# Reading an antibody interface on a hotdog-fold thioesterase

The target was a hotdog-fold thioesterase of the phenylacetate pathway: MSPISDQERAERSSEAMLKDDHTTKGMGMSIDAVGPGRATLSMVVRKDHLNGHGSCHGGAIFTLADSAFAFACNSHNTITVAQHCSVTFLAPGREGDRLTATAREVTLAGRSGVYDVSVTRQDGVTIAEFRGLSRTVSGTHFEEPAA

The starting binder was an antibody Fv: VH: QVQLQQSDAELVKPGASVKISCKASGYNFELYMLHWAKQKPEQGLEWIGYIETDNGDTKYNEKFKGKATLTADKSSSTAYMQLNSLTSEDSAVYFCKRFFSSHWGQGTTLTVSS VL: DIQMTQSPASLSVSVGETVTITCRASENIANLNAWYQQKQGKSPQLLVYAADALYDGVPSRFSGSGSGTQYSLKINSLQSEDFGSYYCQHSFQNTWTFGGGTRLEIK

This is the structural model for those sequences.
């Protein structure tokens, strides 16, 4: 009996993570694609995402990028946590904008991973660049099928 | 093994309704949304909508609002699509699909004929 | 609503040739592009997602590329099993739009 594919592993891990992810769901985020070391999430900017200047709150943009990072780094079925995250905000988001966060694994070294996330607006403008440094911990998201 | 087993082909009269089923097995039904698509003979695919199987929330392509109604029954791991007020334009193959995978149902052929 | 304009509508080609199918989105879709293959009488099968990620089990002669509004599927060294229909797709917030399709026929 063959083990599951890396793609199926990513899909099962993301489903297990999303089940109780109240922040991702509560902010209106959707997972649009997942794969080994990859995740793409999207969000439509709502009024309750706005800061006092009427643009999308930097914290909301960060949370979108952080969620994409989390699904990407957990795609290998090893429970993985954020160790360090940085973000650079490059342009504003406004109510009604369609934001997409695209996370990619840059490298794995032992228990550590490096991931890049770009957040783009529907007109193609990059509104943020994000880097996440991850660390695996004990456990899995689901029990792997027996060989 | 992940499987999506759809109900058998239907031959129905104009003006009737039909309910197509998609029974899931081999995975946790509540963890995956299911999409539905329409394909007329020799034509392309059209997205109908999706249902979130854990809470019943739906989203529809605007073209199918009022035409299609998506439901899910967690106890039987089965999703349903009801099509109302059938016309010959509804004759097509209808597919269900699990989110972000190559797991499609086998398709259900609907023929609307007087 | 985002439109996906796929071209060509059909191709007649020989085994061994290289084929490129294109898809233009009416707006930037941030690499949320996928490609499907459909054999007659069968369900569609995913080939490429996220514009350039090859799905498991898909031969390496298939590749996807593009950004912004322009996306392509390329088939190098076409094999006889590759004939069928091909569809591009865009998704955002799990709402889907398909291109009109390309029928690939062996000459």
């Amino acid at each position: 009996m063959s083990p599951i594919s890396d793609q199926e592993r990513a899909e099962r891990s993301s489903e297990a993570m999303l089940k109780d992810d109240h922040t991702t769901k509560g902010m209106g985020m959707s997972i649009d694609a997942v794969g080994p070391g990859r995740a793409t999430l999207s969000m439509v900017v709502r009024k309750d995402h706005l800061n006092g200047h009427g643009s999308c709150h930097g914290g909301a943009i960060f949370t979108l990028a952080d969620s994409a990072f989390a699904f990407a780094c957990n795609s290998h079925n090893t429970i993985t946590v954020a160790q360090h995250c940085s973000v650079t905000f490059l342009a504003p988001g406004r109510e009604g904008d369609r934001l997409t966060a695209t996370a990619r694994e840059v490298t794995l070294a032992g228990r550590s991973g490096v991931y890049d996330v770009s957040v783009t607006r529907q007109d193609g403008v990059t509104i943020a660049e994000f880097r996440g440094l991850s660390r695996t911990v004990s456990g899995t998201h689901f029990e792997e099928p027996a060989a | 093994q992940v499987q999506l087993q759809q109900s058998d082909a239907e031959l129905v009269k104009p003006g009737a309704s039909v309910k197509i089923s998609c029974k899931a097995s081999g995975y946790n039904f509540e963890l995956y949304m299911l999409h539905w698509a329409k394909q007329k003979p020799e034509q392309g695919l059209e997205w109908i909508g999706y249902i979130e199987t854990d809470n019943g929330d739906t989203k529809y392509n605007e073209k199918f609002k009022g035409k299609a109604t998506l439901t899910a029954d967690k106890s039987s791991s089965t999703a349903y699509m009801q099509l109302n007020s059938l016309t010959s334009e509804d004759s097509a193959v209808y597919f269900c699909k699990r989110f972000f995978s190559s797991h499609w149902g086998q398709g259900t052929t609907l023929t609307v004929s007087s | 609503d985002i439109q996906m304009t796929q071209s060509p509508a059909s191709l007649s080609v020989s085994v061994g040739e290289t084929v490129t199918i294109t898809c233009r989105a009416s707006e930037n879709i941030a690499n949320l592009n996928a490609w499907y293959q459909q054999k007659q009488g069968k369900s569609p099968q995913l080939l490429v997602y996220a514009a350039d990620a090859l799905y498991d089990g898909v031969p390496s002669r298939f590749s996807g590329s593009g950004s912004g509004t322009q996306y392509s599927l390329k088939i190098n060294s076409l094999q006889s099993e590759d004939f069928g229909s091909y569809y591009c797709q865009h998704s955002f917030q799990n709402t889907w739009t398909f291109g009109g399709g390309t029928r690939l026929e062996i000459k």

The site combined a target helix, bearing Gln7, Glu11 and Glu15, with neighbouring strands that presented Ile31, Asp32, Arg38, Ser42 and Arg98. Initially, VH met the helix and the strand around target Ile31, while VL stretched from the start of the helix across the strands. Residues are numbered sequentially along each chain, without an antibody numbering scheme.

All structures and binding outcomes here were computed, and none was measured. Each round began from the best design so far, called the current lead.

## Round 1: VL Q93E

The binder was modified through VL Q93E, and its predicted affinity fell sharply. In CDR-L3, VL Gln93 had hydrogen-bonded to target Ser30 and Ser42 and to the backbone of Gly28 and Ser42. The variant could not be placed reliably, so its contacts were unknown. Glutamate lacks the amide group that lets glutamine donate hydrogen bonds, and its charge may also have been unwelcome near target Asp32.

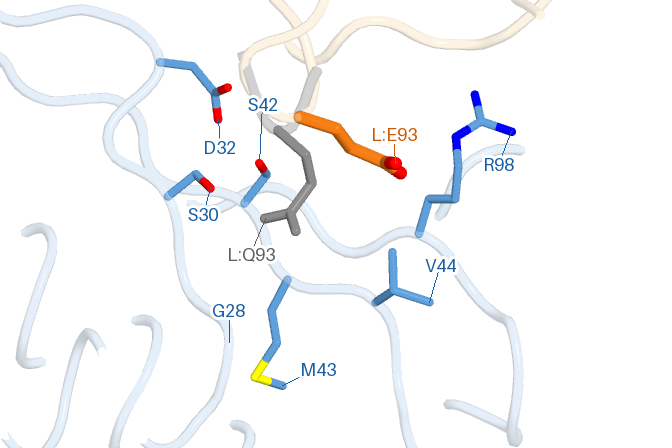
VL Q93E laid onto the earlier pose, with the old side chain gray, the new one orange, and target residues including Gly28, Ser30 and Ser42 blue. Each close-up shows one of several predicted models, with close polar atoms joined by dashes; only those that persist from model to model count as bonds in the text.

## Round 2: VL Y49R

VL Y49R against the current lead gave a large advantage in predicted binding to the lead. Although a framework residue, VL Tyr49 had hydrogen-bonded to target Gln7 and rested against Gln7, Val34 and Gly35. No dependable pose emerged with arginine. A flexible, positive side chain was perhaps a poor match for a surface beside target Arg38.

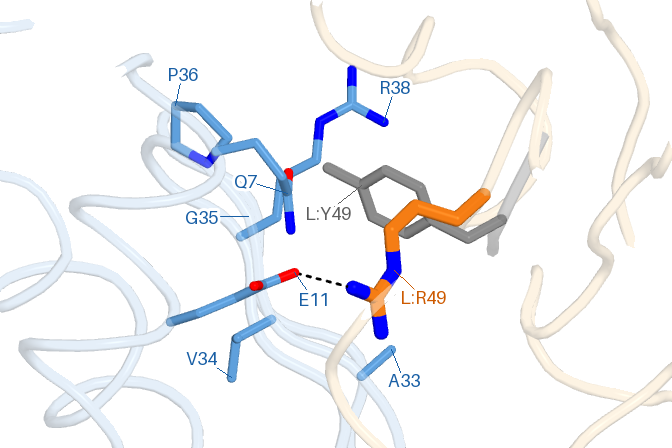
VL Y49R with target Gln7, Val34, Gly35 and Arg38.

## Round 3: VL F92Y

For VL F92Y, the model expected binding to fall steeply. VL Phe92 in CDR-L3 had lain against target Ser42, Val44 and Arg98, whereas the variant's placement was uncertain. Tyrosine adds only a hydroxyl, which may have lacked either room or a polar partner. The starting design remained the current lead.

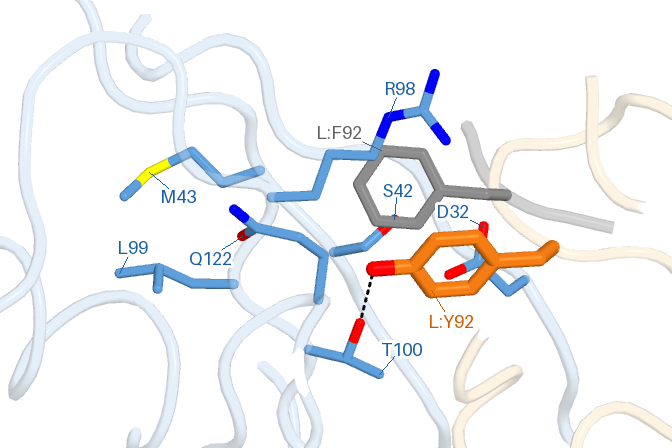
VL F92Y with target Ser42, Arg98 and Thr100.

## Round 4: VH F99H and VL Y49I

With the replacements VH F99H and VL Y49I, predicted affinity rose greatly, and both were carried forward. In CDR-H3, VH Phe99 had packed against target Ile31, while histidine only grazed Glu15 and Ile31. VL Ile49 gave up tyrosine's hydrogen bond to target Gln7 and merely brushed Gln7 and Val34.

Elsewhere, VL Asn28 gained a backbone hydrogen bond with target Gln122, but some CDR-L1 packing disappeared, as did the salt bridge from VH Arg98 to target Glu11. These contacts did not explain so large a gain, and this round alone could not credit either replacement.

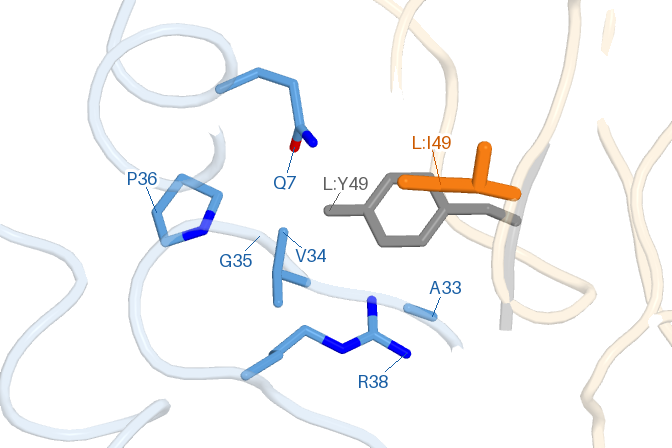
VL Y49I with target Gln7, Val34, Gly35 and Arg38.

## Round 5: VL S91G

VL S91G against the current lead was roughly a tie in predicted binding, and the replacement was not kept. Serine and glycine at this CDR-L3 position both scarcely reached target Asp32, suggesting that the serine hydroxyl contributed little.

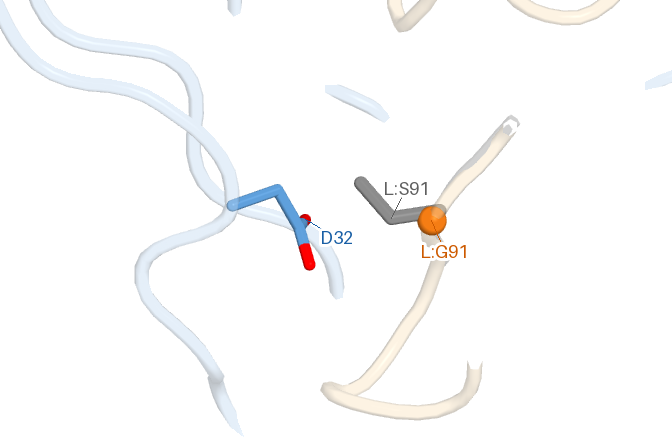
VL S91G beside target Asp32.

## Round 6: VH L31I and VH F100P

For VH L31I with VH F100P, the model expected much weaker binding. In CDR-H1, VH Ile31 kept leucine's contact with target Lys19 and added Glu15. In CDR-H3, VH Phe100 had spanned helix and strand, touching target Glu11, Glu15, Ile31 and Val34, whereas proline reached only Ile31 and Asp32.

The binder shifted, gaining CDR-H1 hydrogen bonds to the helix but losing the salt bridge between VL Glu27 and target Arg98. Exchanging a broad ring for backbone-constraining proline was a plausible cause, although the two replacements were not separated.

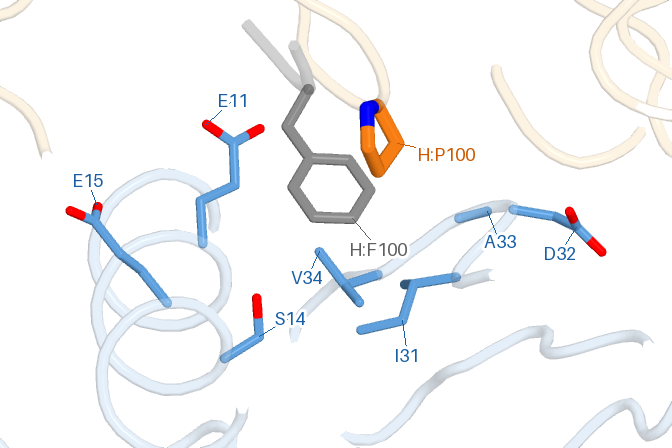
VH F100P with target Glu11, Glu15, Ile31, Asp32 and Val34.

## Round 7: VL L32S and VL Q93R

The binder received VL L32S and VL Q93R, and its modelled affinity dropped far below that of the current lead. VL Leu32 in CDR-L1 had packed against target Asp32 and Thr40, while VL Gln93 held its hydrogen bonds around target Ser30 and Ser42. The variant had no trustworthy pose. Serine may have been too small to maintain the packing, or arginine too long to reproduce the bonds, or both.

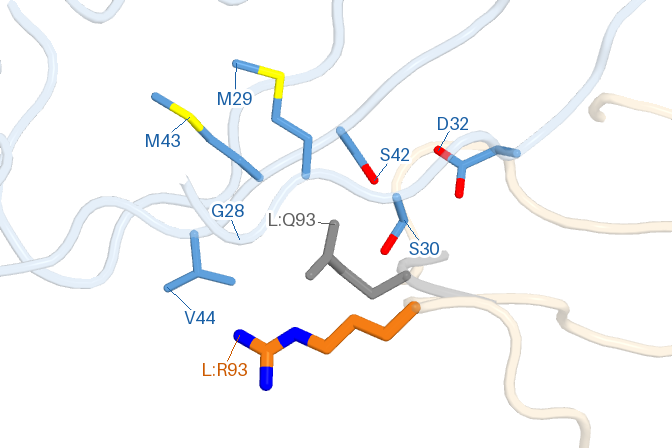
VL Q93R with target Gly28, Ser30, Asp32 and Ser42.

## Round 8: VH Y32F

VH Y32F against the current lead gave the advantage in predicted binding to the variant, which became the new lead. In CDR-H1, VH Tyr32 had leaned on target Glu15, and phenylalanine extended this contact to Glu11 and Arg12. VH Leu31 also gained packing on target Arg12 and Ala16, and the VH Gly26 backbone hydrogen-bonded to that arginine.

Removing the hydroxyl apparently let the loop settle more fully against the helix, outweighing contacts lost by VL Asn28 and VL Gln93.

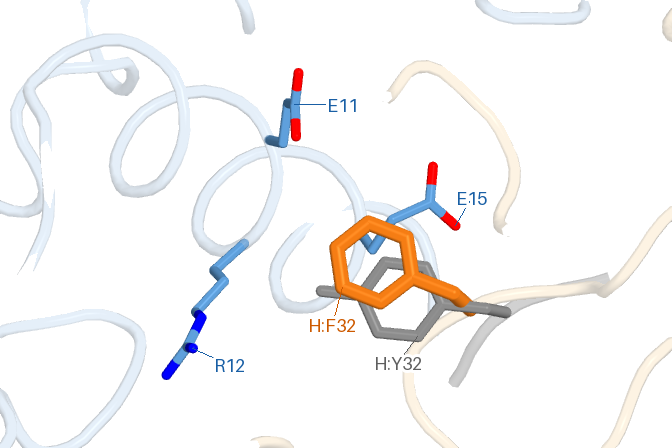
VH Y32F with target Glu11, Arg12 and Glu15.

## Round 9: VL I49Y

For VL I49Y, the model expected binding to rise, and the restored tyrosine was carried forward. Isoleucine had only skimmed target Val34. Tyrosine hydrogen-bonded to target Gln7 and packed against Gln7, Gly35 and Arg38, although VL Tyr55 lost its hydrogen bond to target Glu11 and VH Phe100 lost contact with target Asp32.

A ring with a polar tip thus seemed to suit this spot better than isoleucine or arginine. The result also pointed to VH F99H as the source of the gain in round 4, though VH Y32F had since changed the background.

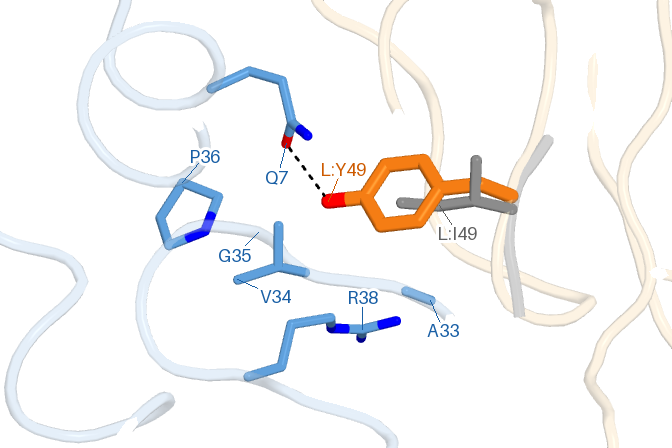
VL I49Y with target Gln7, Val34, Gly35 and Arg38.

## Round 10: VL Q93E

When VL Q93E was applied to this newer lead, predicted affinity fell. Glutamine's hydrogen bonds to target Gly28, Ser30, Asp32 and Ser42 gave way to glancing contacts with Ser30, Asp32 and Val44. Because the two side chains are nearly identical in shape, the loss supported the inference that this position needed the neutral amide.

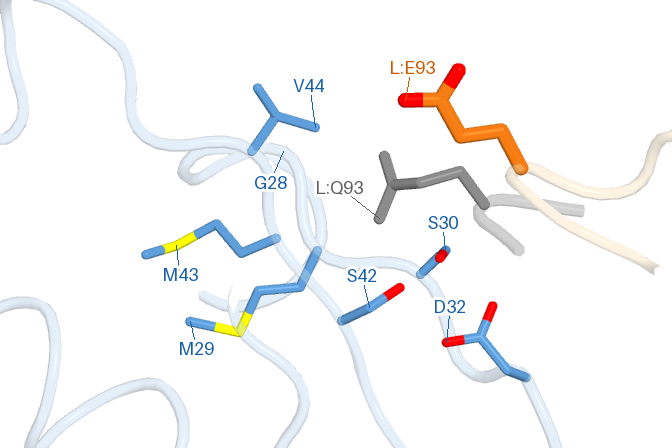
VL Q93E with target Gly28, Ser30, Asp32, Ser42 and Val44.

## Round 11: VL S91K

Between VL S91K and the current lead, computed binding was about even, so serine stayed. Lysine, like serine, made only marginal contact with target Asp32, and VL Gln93 lost its hydrogen bond to the target Gly28 backbone. Placing opposite charges near each other was not enough to produce a salt bridge.

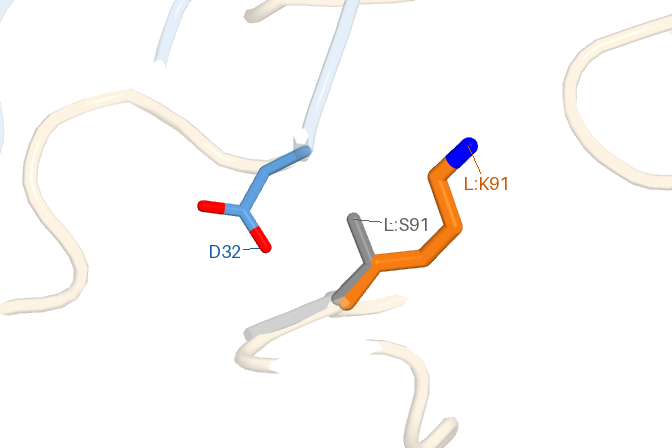
VL S91K beside target Asp32.

## Round 12: VL H90Q and VL S91Y

For VL H90Q with VL S91Y, the model expected a large fall in binding. In CDR-L3, VL His90 had hydrogen-bonded to target Arg98, but glutamine found no lasting contact. VL Tyr91 packed against target Asp32 and Ala33, more than serine had managed.

Meanwhile, VH Phe100 lost contact with target Val34, and VL Gln93 lost its bond to target Gly28. The missing histidine, crowding by tyrosine, or both could have been responsible.

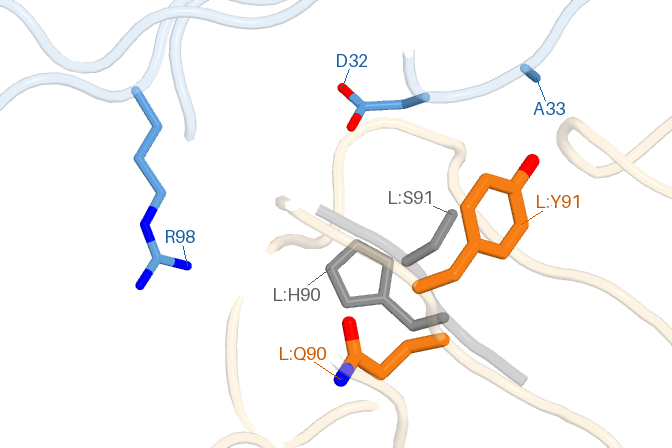
VL H90Q and VL S91Y with target Asp32, Ala33 and Arg98.

## Round 13: VH F32L and VL Y55W

The binder was altered through VH F32L and VL Y55W, and its predicted affinity declined. VH Leu32 hardly reached target Glu15, where phenylalanine had covered Glu11, Arg12 and Glu15. In CDR-L2, VL Trp55 rested on target Gln7 as tyrosine had.

The pose moved, and VH Arg98 gained a salt bridge to target Glu15, but the contacts that VH Gly26 and VH Leu31 had acquired in round 8 vanished. This pattern suggested that the lost VH ring mattered, without clearing the tryptophan.

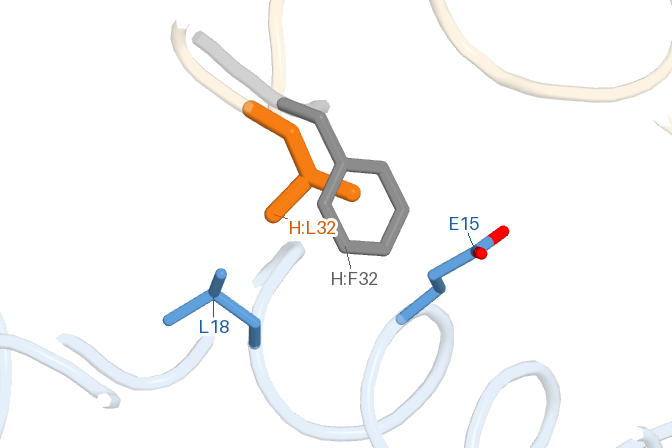
VH F32L with target Glu15 and Leu18, the old binder laid onto the new pose.

## Round 14: VL N33L

VL N33L against the current lead ended about level in predicted binding and was not retained. Neither asparagine nor leucine at this CDR-L1 position touched the target consistently, which probably explained the indifference.

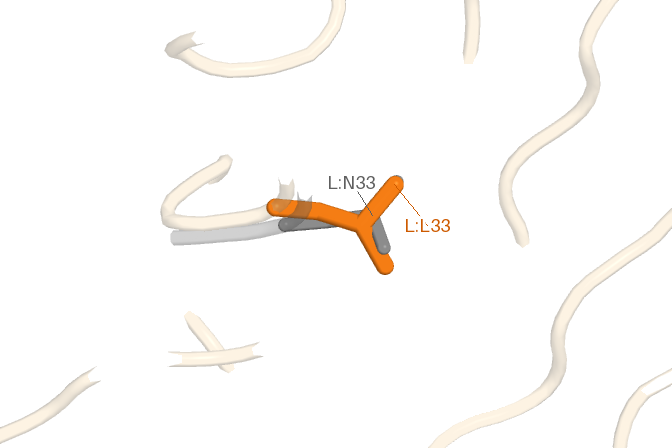
VL N33L, with no target residue close enough to be drawn.

## Round 15: VH L31V

For VH L31V, the model expected binding to weaken greatly, so leucine stayed. VH Leu31 had lain along target Arg12, Glu15 and Ala16, and valine retained only Glu15. Valine is shorter and branches next to the backbone, which likely limited its reach along the helix. Isoleucine shares that branching, though its own effect in round 6 was unresolved.

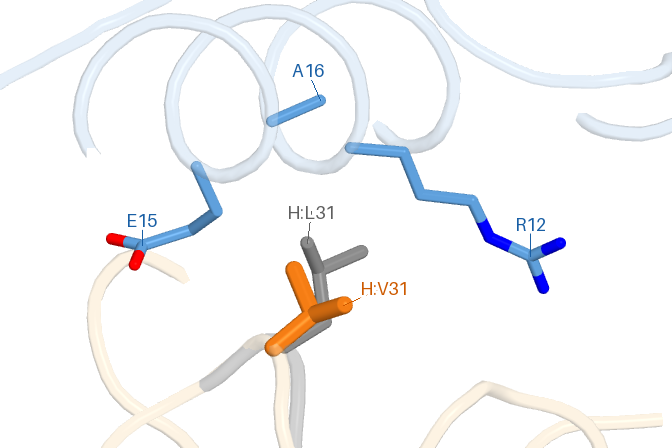
VH L31V with target Arg12, Glu15 and Ala16.

## The final design: VH Y32F and VH F99H

The best design overall came from round 9: VH: QVQLQQSDAELVKPGASVKISCKASGYNFELFMLHWAKQKPEQGLEWIGYIETDNGDTKYNEKFKGKATLTADKSSSTAYMQLNSLTSEDSAVYFCKRHFSSHWGQGTTLTVSS VL: DIQMTQSPASLSVSVGETVTITCRASENIANLNAWYQQKQGKSPQLLVYAADALYDGVPSRFSGSGSGTQYSLKINSLQSEDFGSYYCQHSFQNTWTFGGGTRLEIK

It carried VH Y32F and VH F99H, with VL back at its starting sequence. Its predicted binding was far better than that of the starting design, and its interface was modelled with confidence.

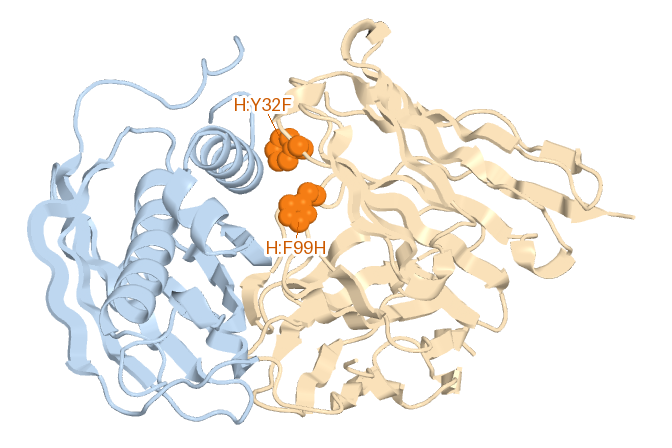
The final complex, with the target pale blue, the binder pale orange, and the side chains changed by VH Y32F and VH F99H as orange spheres.

## What this target wanted from a binder

Along the target helix, the predictions favored nonpolar side chains with enough reach: leucine at VH 31 and phenylalanine at VH 32. VH Phe100 linked helix and strand, though its replacement was tested only in a pair. Histidine appeared preferable at VH 99, for reasons the contacts left unclear.

In VL, the predictions favored tyrosine at 49 beside target Gln7, phenylalanine at 92 against target Val44 and Arg98, and glutamine at 93 for hydrogen bonding around target Ser30 and Ser42. Salt bridges from VL Glu27 to target Arg98, VL Asp52 to target Arg38 and Arg104, and VH Arg98 to target Glu8 and Glu11 accompanied these contacts but were never tested directly.

The predictions argued against charge at VL 49 or 93, a hydroxyl on the VL 92 ring, and a shorter side chain at VH 31. Paired replacements also suggested caution about removing VL Leu32, VL His90 or the rings at VH 32 and 100. Glycine or lysine at VL 91 and leucine at VL 33 were tolerated but offered no predicted gain.